# Side-chain mutations in a nanobody against an Hpt domain-containing protein

The target is an Hpt domain-containing protein from Sphingobacteriaceae.

Target sequence: MSTENEIIIDLTYLRDVASDNTEFMIEMIDIFLAQTPGYVEQLTTAVDQKDWSKMAELSHKIKPTMSFMGVESAKNTLGEIETKSRNQEDYEGIVAEFDKMKETFKMIFIKLEEKKIELIALG

Starting nanobody (VHH), numbered sequentially along the chain: AVQLQASGGGFVQPGGSLRLSCAASGFTFRRSTMGWFRQAPGKEREFVSYIGFFGFPTYYEDSVKGRFTISRDNSKNTVYLQMNSLRAEDTATYYCAAASPFDVSSSEEDYDYWGQGTQVTVSS

Backbone model:
Amino acid sequence: MSTENEIIIDLTYLRDVASDNTEFMIEMIDIFLAQTPGYVEQLTTAVDQKDWSKMAELSHKIKPTMSFMGVESAKNTLGEIETKSRNQEDYEGIVAEFDKMKETFKMIFIKLEEKKIELIALG
Amino acid sequence: AVQLQASGGGFVQPGGSLRLSCAASGFTFRRSTMGWFRQAPGKEREFVSYIGFFGFPTYYEDSVKGRFTISRDNSKNTVYLQMNSLRAEDTATYYCAAASPFDVSSSEEDYDYWGQGTQVTVSS
């Protein structure tokens, strides 16, 4: 765990799957940017309402997207929220972890928009 | 409403070929992972193949690899399964299914929408 530079998003898997096809990469970024805010909004509602079942369901549903796009911190956070929610434990910890994840997404969205601009310029 | 309509099944002799089609509506097909599963009488449903929304990645269950080919035509909202060198053990109801583009998966629980299936019978 380094304090010098933290990798927020690792697009290696996306690039490997795409085989450097820029159109594929742009489309996956677009889908991520289009869907993730809605997932965050739904999960925010579930957390605010202390809805254990919905928190677990949404966390489970969102994890594959974070894994694919290389957002390891969000994948790990969603895994913990899912587990705690199914056990109905540590609501305050869930809130804290979720708030940190929301801040991380703000940076990820900016970086992905920048990456998309680079990819479009190459095409 | 979401609809996945599988067709192209039928009776065929061992060694023969069939091409299954699955026409989709009610969701964004061009942004979906598509899969084929099958279920023989008295057995659990098992994975056959999947294809990512861009035509890749593709993956096949070992017993069908080299004999079956999955493909898709996004302009027709249709996924296909070309089945060659058919064997008696390929007899089953074949189902198509759709998942998130991020769910490139052989696990049936990751698929959100399911078709009613089409029967394939391989018999002499």

All structures and binding changes described here are computed predictions, not measurements.

## Arg30 and the CDR3 loop

The first trial puts lysine in place of the binder's Arg30, a CDR1 residue that forms a salt bridge with target Glu27. When introduced into this binder, the mutation has essentially no effect on predicted binding, so the starting design remains the incumbent, the best design so far. Lys30 makes no lasting contact with the target. This suggests that the salt bridge is dispensable, at least while the position stays positively charged.

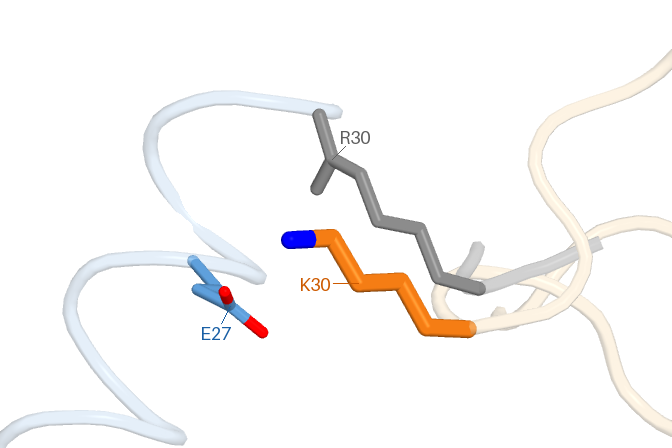
Lysine (orange) in place of the binder's Arg30 (gray), with target Glu27 in blue. In every panel, a dashed line is a polar contact in that particular model; the text counts only contacts that most of the models share.

Trial 2 puts leucine in place of Phe102 in CDR3, whose ring lies against target Met28, Ile31, Phe32, Thr65, Phe68 and Met69. Were the binder to take on this mutation, the expected result would be a large loss of binding. The variant cannot be placed reliably on the target, so its contacts are unknown. Leucine is hydrophobic, but probably too small and differently shaped to fill this mostly nonpolar pocket between helices.

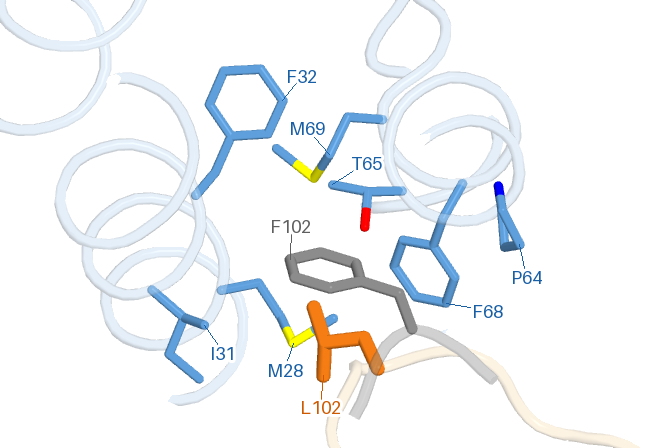
Leucine in place of Phe102, overlaid on the incumbent's pose, with target residues including Met28, Phe32 and Phe68.

Trial 3 places valine at the same position, removing the Phe102 ring from the pocket around target Met28 and Phe68. When it comes to valine, modelled binding gets worse, though less sharply than with leucine. The position of the binder is again uncertain. A short, branched side chain would plausibly leave much of the pocket empty, but that does not explain why it costs less than leucine.

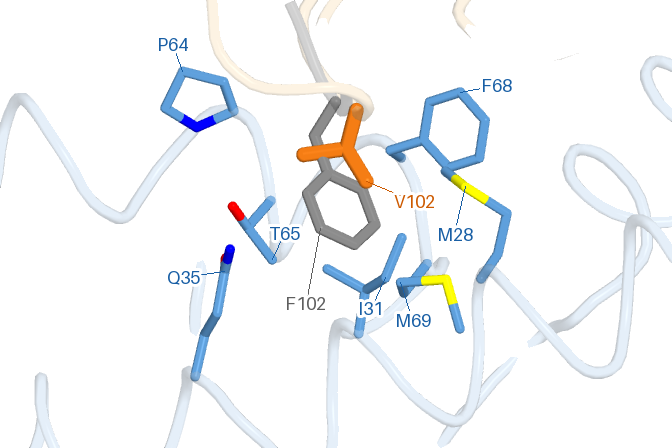
Valine in place of Phe102, overlaid on the incumbent's pose, with target residues including Met28, Ile31 and Phe68.

Trial 4 tests methionine in place of Phe102, whose target partners include the methionines at positions 28 and 69. With this mutation in place, predicted binding is far weaker than for the incumbent, and no dependable model of the complex emerges. Methionine can bend to fit many nonpolar sites, but its flexibility appears to be a poor substitute for a broad, rigid ring here.

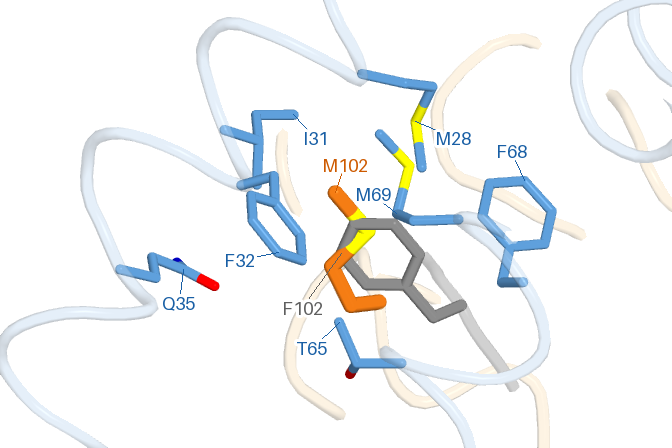
Methionine in place of Phe102, with target residues including Met28, Phe32 and Met69.

Trial 5 puts threonine in place of Ser105, a CDR3 residue with no persistent target contact. The variant's predicted grip on the target is tighter than before, and it becomes the incumbent. Thr105 does not engage the target either, so the contacts do not explain the gain. One possibility is that its branched side chain restricts the loop's motion.

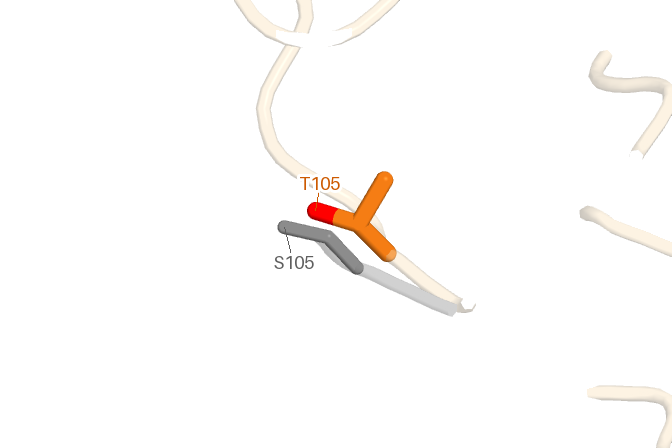
Threonine in place of the binder's Ser105, with no target residue near enough to be drawn.

## The nonpolar side chains of CDR2 and CDR3

Trial 6 introduces arginine in place of Phe54, a CDR2 residue resting against target Asn21, Glu23 and Phe24. In this binder, the mutation leaves computed binding about the same and is not kept. Arg54 forms salt bridges with target Glu23 and Glu27 and still touches Phe24, while binder Pro101 gains contact with target Met28. The new charge pairs may roughly offset the loss of the ring's packing.

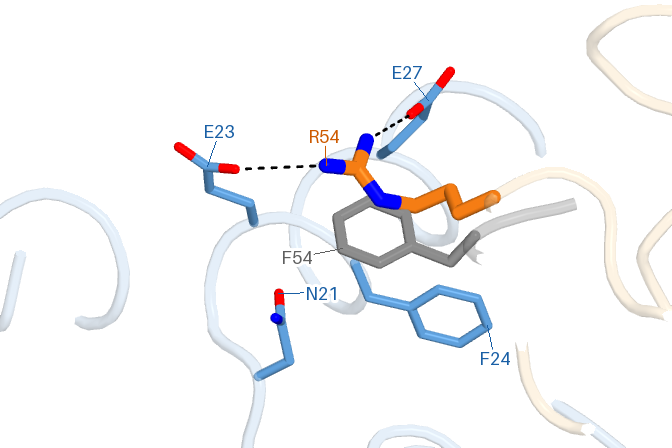
Arginine in place of Phe54, with target Asn21, Glu23, Phe24 and Glu27.

Trial 7 puts tyrosine in place of Phe56, which sits in CDR2 against target Ala18 and Phe24. Were the binder to adopt it, the predicted result would be a large improvement in binding, and the mutation is carried forward with Thr105. Tyr56 preserves the ring's contacts and adds a hydrogen bond to the backbone of target Ala18. Binder Pro101 also picks up target Met28. The hydroxyl is the likely source of the gain, since it adds a directional polar bond without sacrificing aromatic packing.

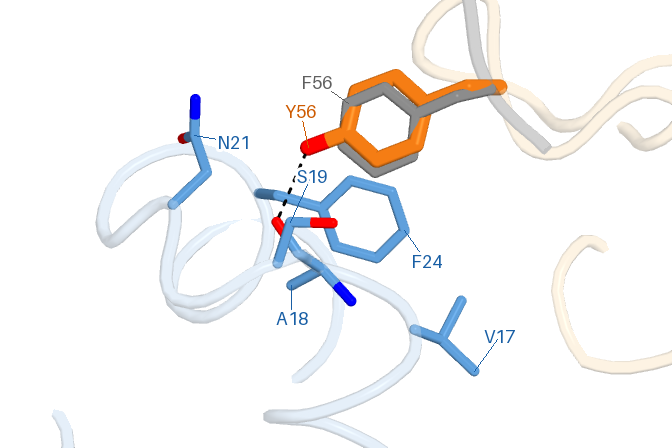
Tyrosine in place of Phe56, with target Val17, Ala18, Ser19, Asn21 and Phe24.

Trial 8 repeats valine in place of Phe102, now in the incumbent carrying Tyr56 and Thr105, where the ring occupies the same target pocket. As for valine in this setting, predicted binding gets much worse. The variant has no well-defined position on the target. The improvements elsewhere apparently cannot make up for an underfilled pocket.

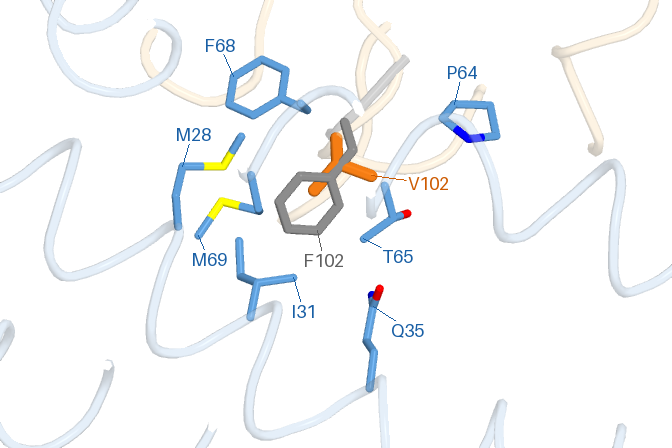
Valine in place of Phe102, overlaid on the incumbent's pose, with target residues including Ile31, Thr65 and Phe68.

Trial 9 puts leucine in place of Val104, a CDR3 residue that touches target Phe68. With leucine present, modelled binding is stronger than for the incumbent, which this variant replaces. Leu104 retains the contact with target Phe68 and also reaches target Val17, while neighbouring binder Asp103 now meets target Pro64. The extra carbon probably lets the side chain span a nonpolar surface that valine only partly covers.

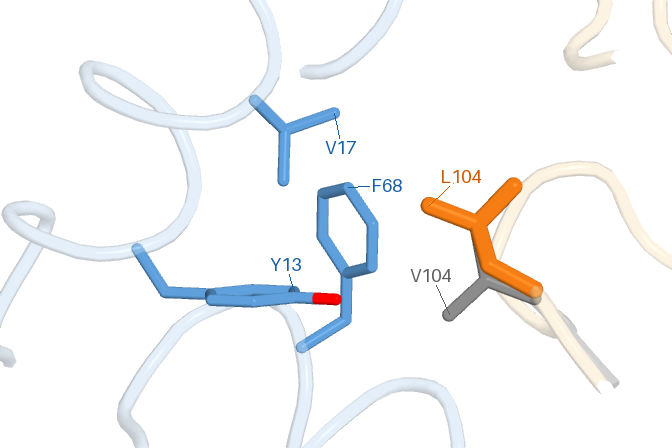
Leucine in place of Val104, with target Tyr13, Val17 and Phe68.

Trial 10 returns to arginine in place of Phe54, whose ring still lies along target Asn21, Glu23 and Phe24. The variant's computed grip is looser than before, so phenylalanine stays. Arg54 touches target Phe24 and pairs with Glu27, but lacks the salt bridge to Glu23 seen in trial 6. It may therefore recover less of what the ring provides. The same mutation can thus fare differently once other positions have changed.

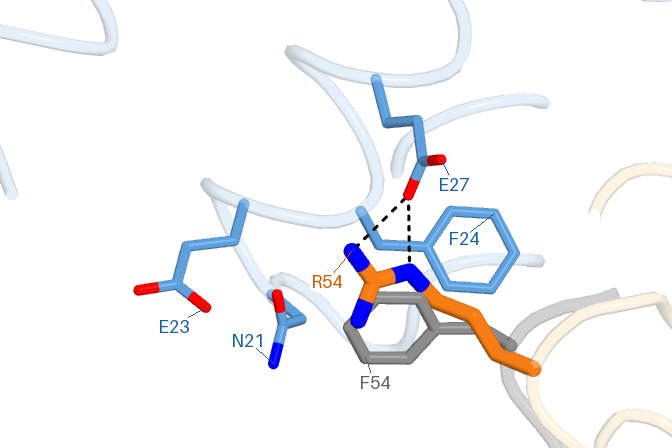
Arginine in place of Phe54, shown beside target Asn21, Glu23, Phe24 and Glu27.

Trial 11 puts alanine in place of Phe53, a CDR2 residue lying across Phe24, Glu27 and Met28 on a target helix. When introduced into the incumbent, the mutation is predicted to impair binding. Ala53 holds no stable contact with the target, and binder Phe54 trades its contact with target Asn21 for one with Glu27. A methyl group is presumably too short to reach the helix, and the neighbour's adjustment does not seem to compensate.

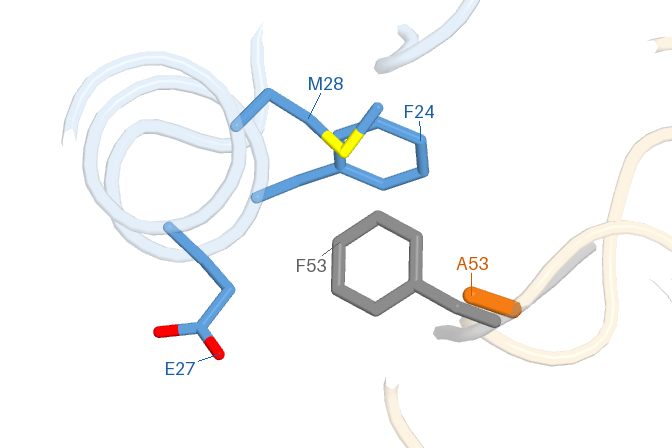
Alanine in place of Phe53, with target Phe24, Glu27 and Met28.

## The CDR1 arginines, Phe102 and Pro57

Trial 12 tests lysine in place of Arg31, a CDR1 residue that forms a salt bridge with target Glu27 and leans on target Ile31. Were the binder to take on this mutation, the expected result would be little change in binding, so the incumbent stands. Lys31 keeps the Ile31 contact but loses the salt bridge. As at position 30, a positive side chain seems sufficient without direct pairing.

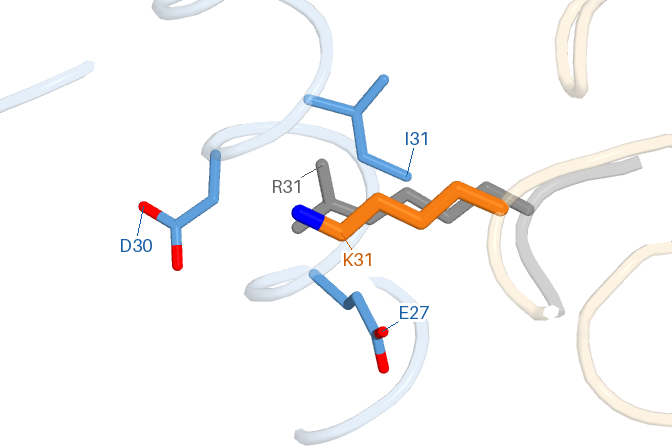
Lysine in place of the binder's Arg31, with target Glu27, Asp30 and Ile31.

Trial 13 puts methionine in place of Arg31, setting an uncharged chain where arginine meets target Glu27 and Ile31. In the case of methionine, predicted binding gets worse. Met31 touches target Ile31 just as lysine does, so direct contacts do not separate the two. Charge is the likely difference, because lysine can still attract the nearby target Glu27 and Asp30 from a distance.

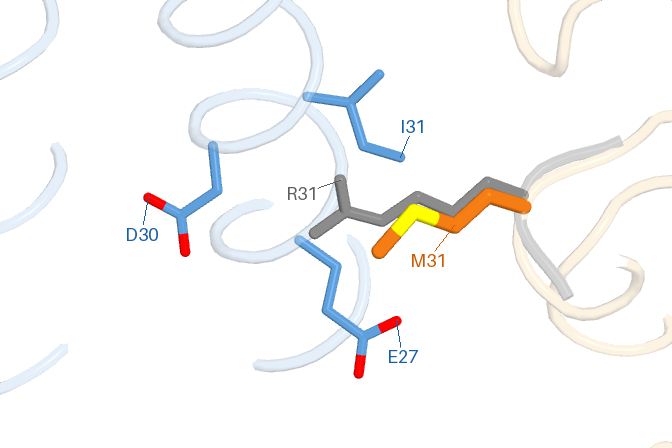
Methionine in place of the binder's Arg31, with target Glu27, Asp30 and Ile31.

Trial 14 revisits leucine in place of Phe102, which still contacts target Met28, Ile31, Phe32, Thr65, Phe68 and Met69. With this mutation in place, computed binding is far weaker than for the incumbent. As in trial 2, the binder's placement is too uncertain to assign contacts. The added packing from nearby binder Leu104 does not appear to lessen the need for the ring.

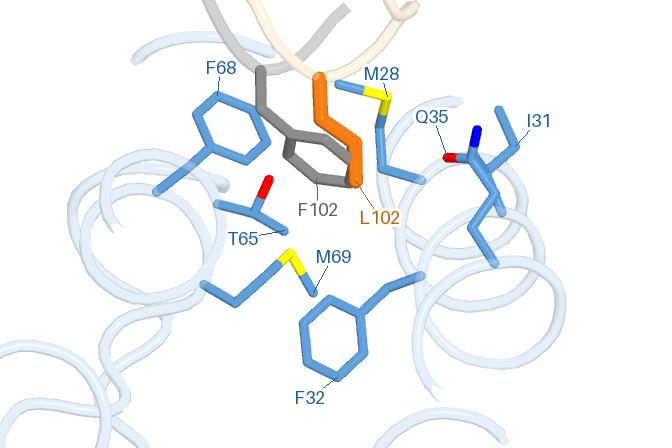
Leucine in place of Phe102, with target residues including Met28, Ile31, Phe32 and Phe68.

Trial 15 offers the same target pocket a different ring, with histidine in place of Phe102. The variant's predicted grip is much looser than before, and the model yields no trustworthy arrangement of the complex. Histidine is flat and aromatic but smaller and more polar, and burying its nitrogens among mostly nonpolar side chains is probably costly. Taken together, the variants here suggest that the pocket selects for size, shape and hydrophobicity at once.

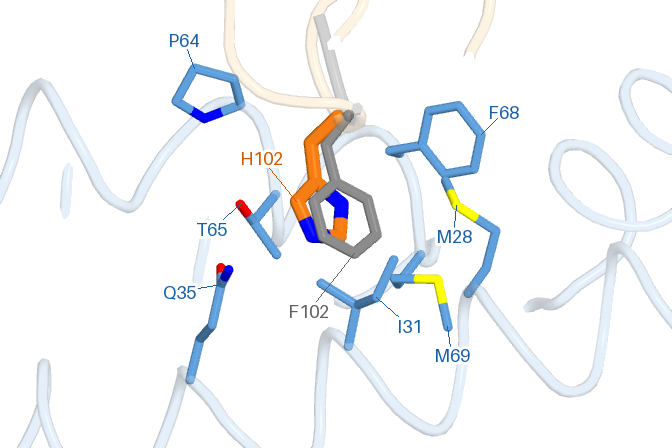
Histidine in place of Phe102, overlaid on the incumbent's pose, with target residues including Met28, Thr65 and Phe68.

Trial 16 puts tryptophan in place of Pro57, a CDR2 residue that rests on target Val17 in the incumbent. Introduced into this binder, the mutation severely impairs modelled binding. The variant cannot be positioned with confidence, which leaves the cause open. The bulky indole may not fit beside the target, or losing proline's backbone constraint may disturb the loop that presents Phe53, Phe54 and Tyr56.

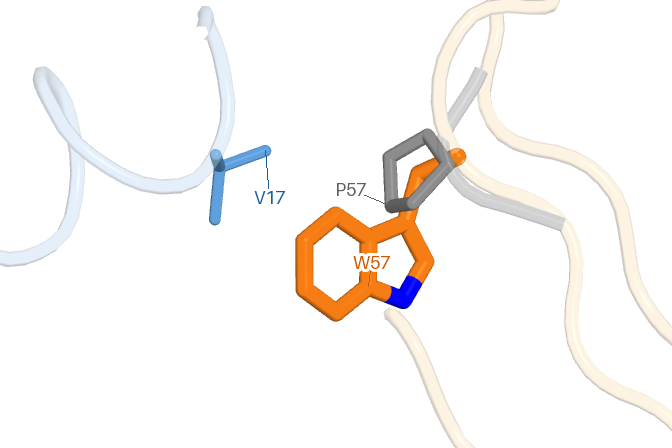
Tryptophan in place of Pro57, with target Val17.

Trial 17 puts tyrosine in place of the binder's Arg30, which still forms its salt bridge with target Glu27. Were the binder to take on tyrosine, the predicted result would be a large loss of binding. Tyr30 lies against Glu27 without pairing with its charge, and binder Phe54 loses contact with target Asn21. Lysine gives up the same salt bridge at little cost in the starting design, so the likelier causes are the missing positive charge, the bulk of the ring, or both.

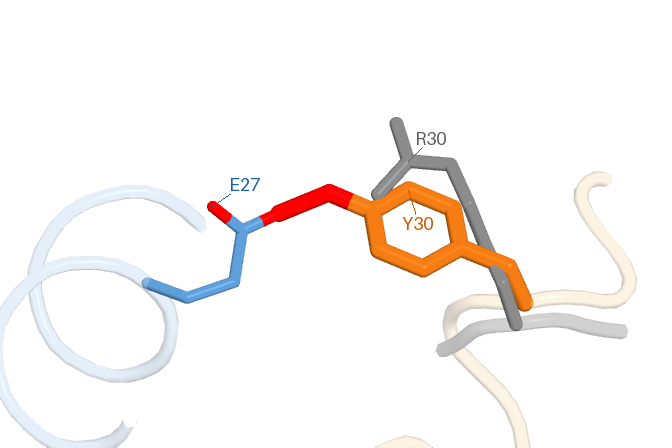
Tyrosine in place of the binder's Arg30, with target Glu27.

## The interface as a whole

The best design overall is the incumbent from trial 9, with tyrosine in place of Phe56, leucine in place of Val104 and threonine in place of Ser105. Its predicted binding is far better than that of the starting design, and its interface is modelled with confidence.

Final sequence: AVQLQASGGGFVQPGGSLRLSCAASGFTFRRSTMGWFRQAPGKEREFVSYIGFFGYPTYYEDSVKGRFTISRDNSKNTVYLQMNSLRAEDTATYYCAAASPFDLTSSEEDYDYWGQGTQVTVSS

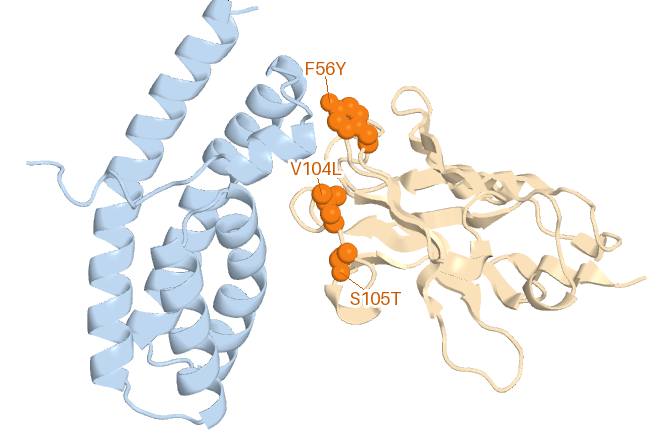
The final complex, with the target in pale blue, the binder in pale orange and the mutated side chains Tyr56, Leu104 and Thr105 as orange spheres.

Against this target, the predictions favor a binder with an aromatic, hydrophobic core of contacts flanked by positive charge. In CDR3, they call for phenylalanine at position 102 to fill the pocket lined by target Met28, Ile31, Phe32, Thr65, Phe68 and Met69. Leucine is preferred to valine at 104, where it reaches both target Val17 and Phe68. Threonine is preferred to serine at 105, although it makes no steady contact.

In CDR2, the predictions favor rings at 53, 54 and 56 gathered around target Phe24, with tyrosine at 56 to bond to the backbone of target Ala18, and proline retained at 57. In CDR1, they favor positive side chains at 30 and 31 near target Glu27. Lysine serves about as well as arginine at either position when tested singly.

The changes to avoid, on these predictions, are aliphatic or more polar replacements at 102, truncation at 53, tryptophan at 57, and uncharged residues such as tyrosine at 30 or methionine at 31. Trading the ring at 54 for arginine's salt bridges is neutral at best. The favored mutations are all small extensions of an existing side chain that preserve whatever contacts it already makes.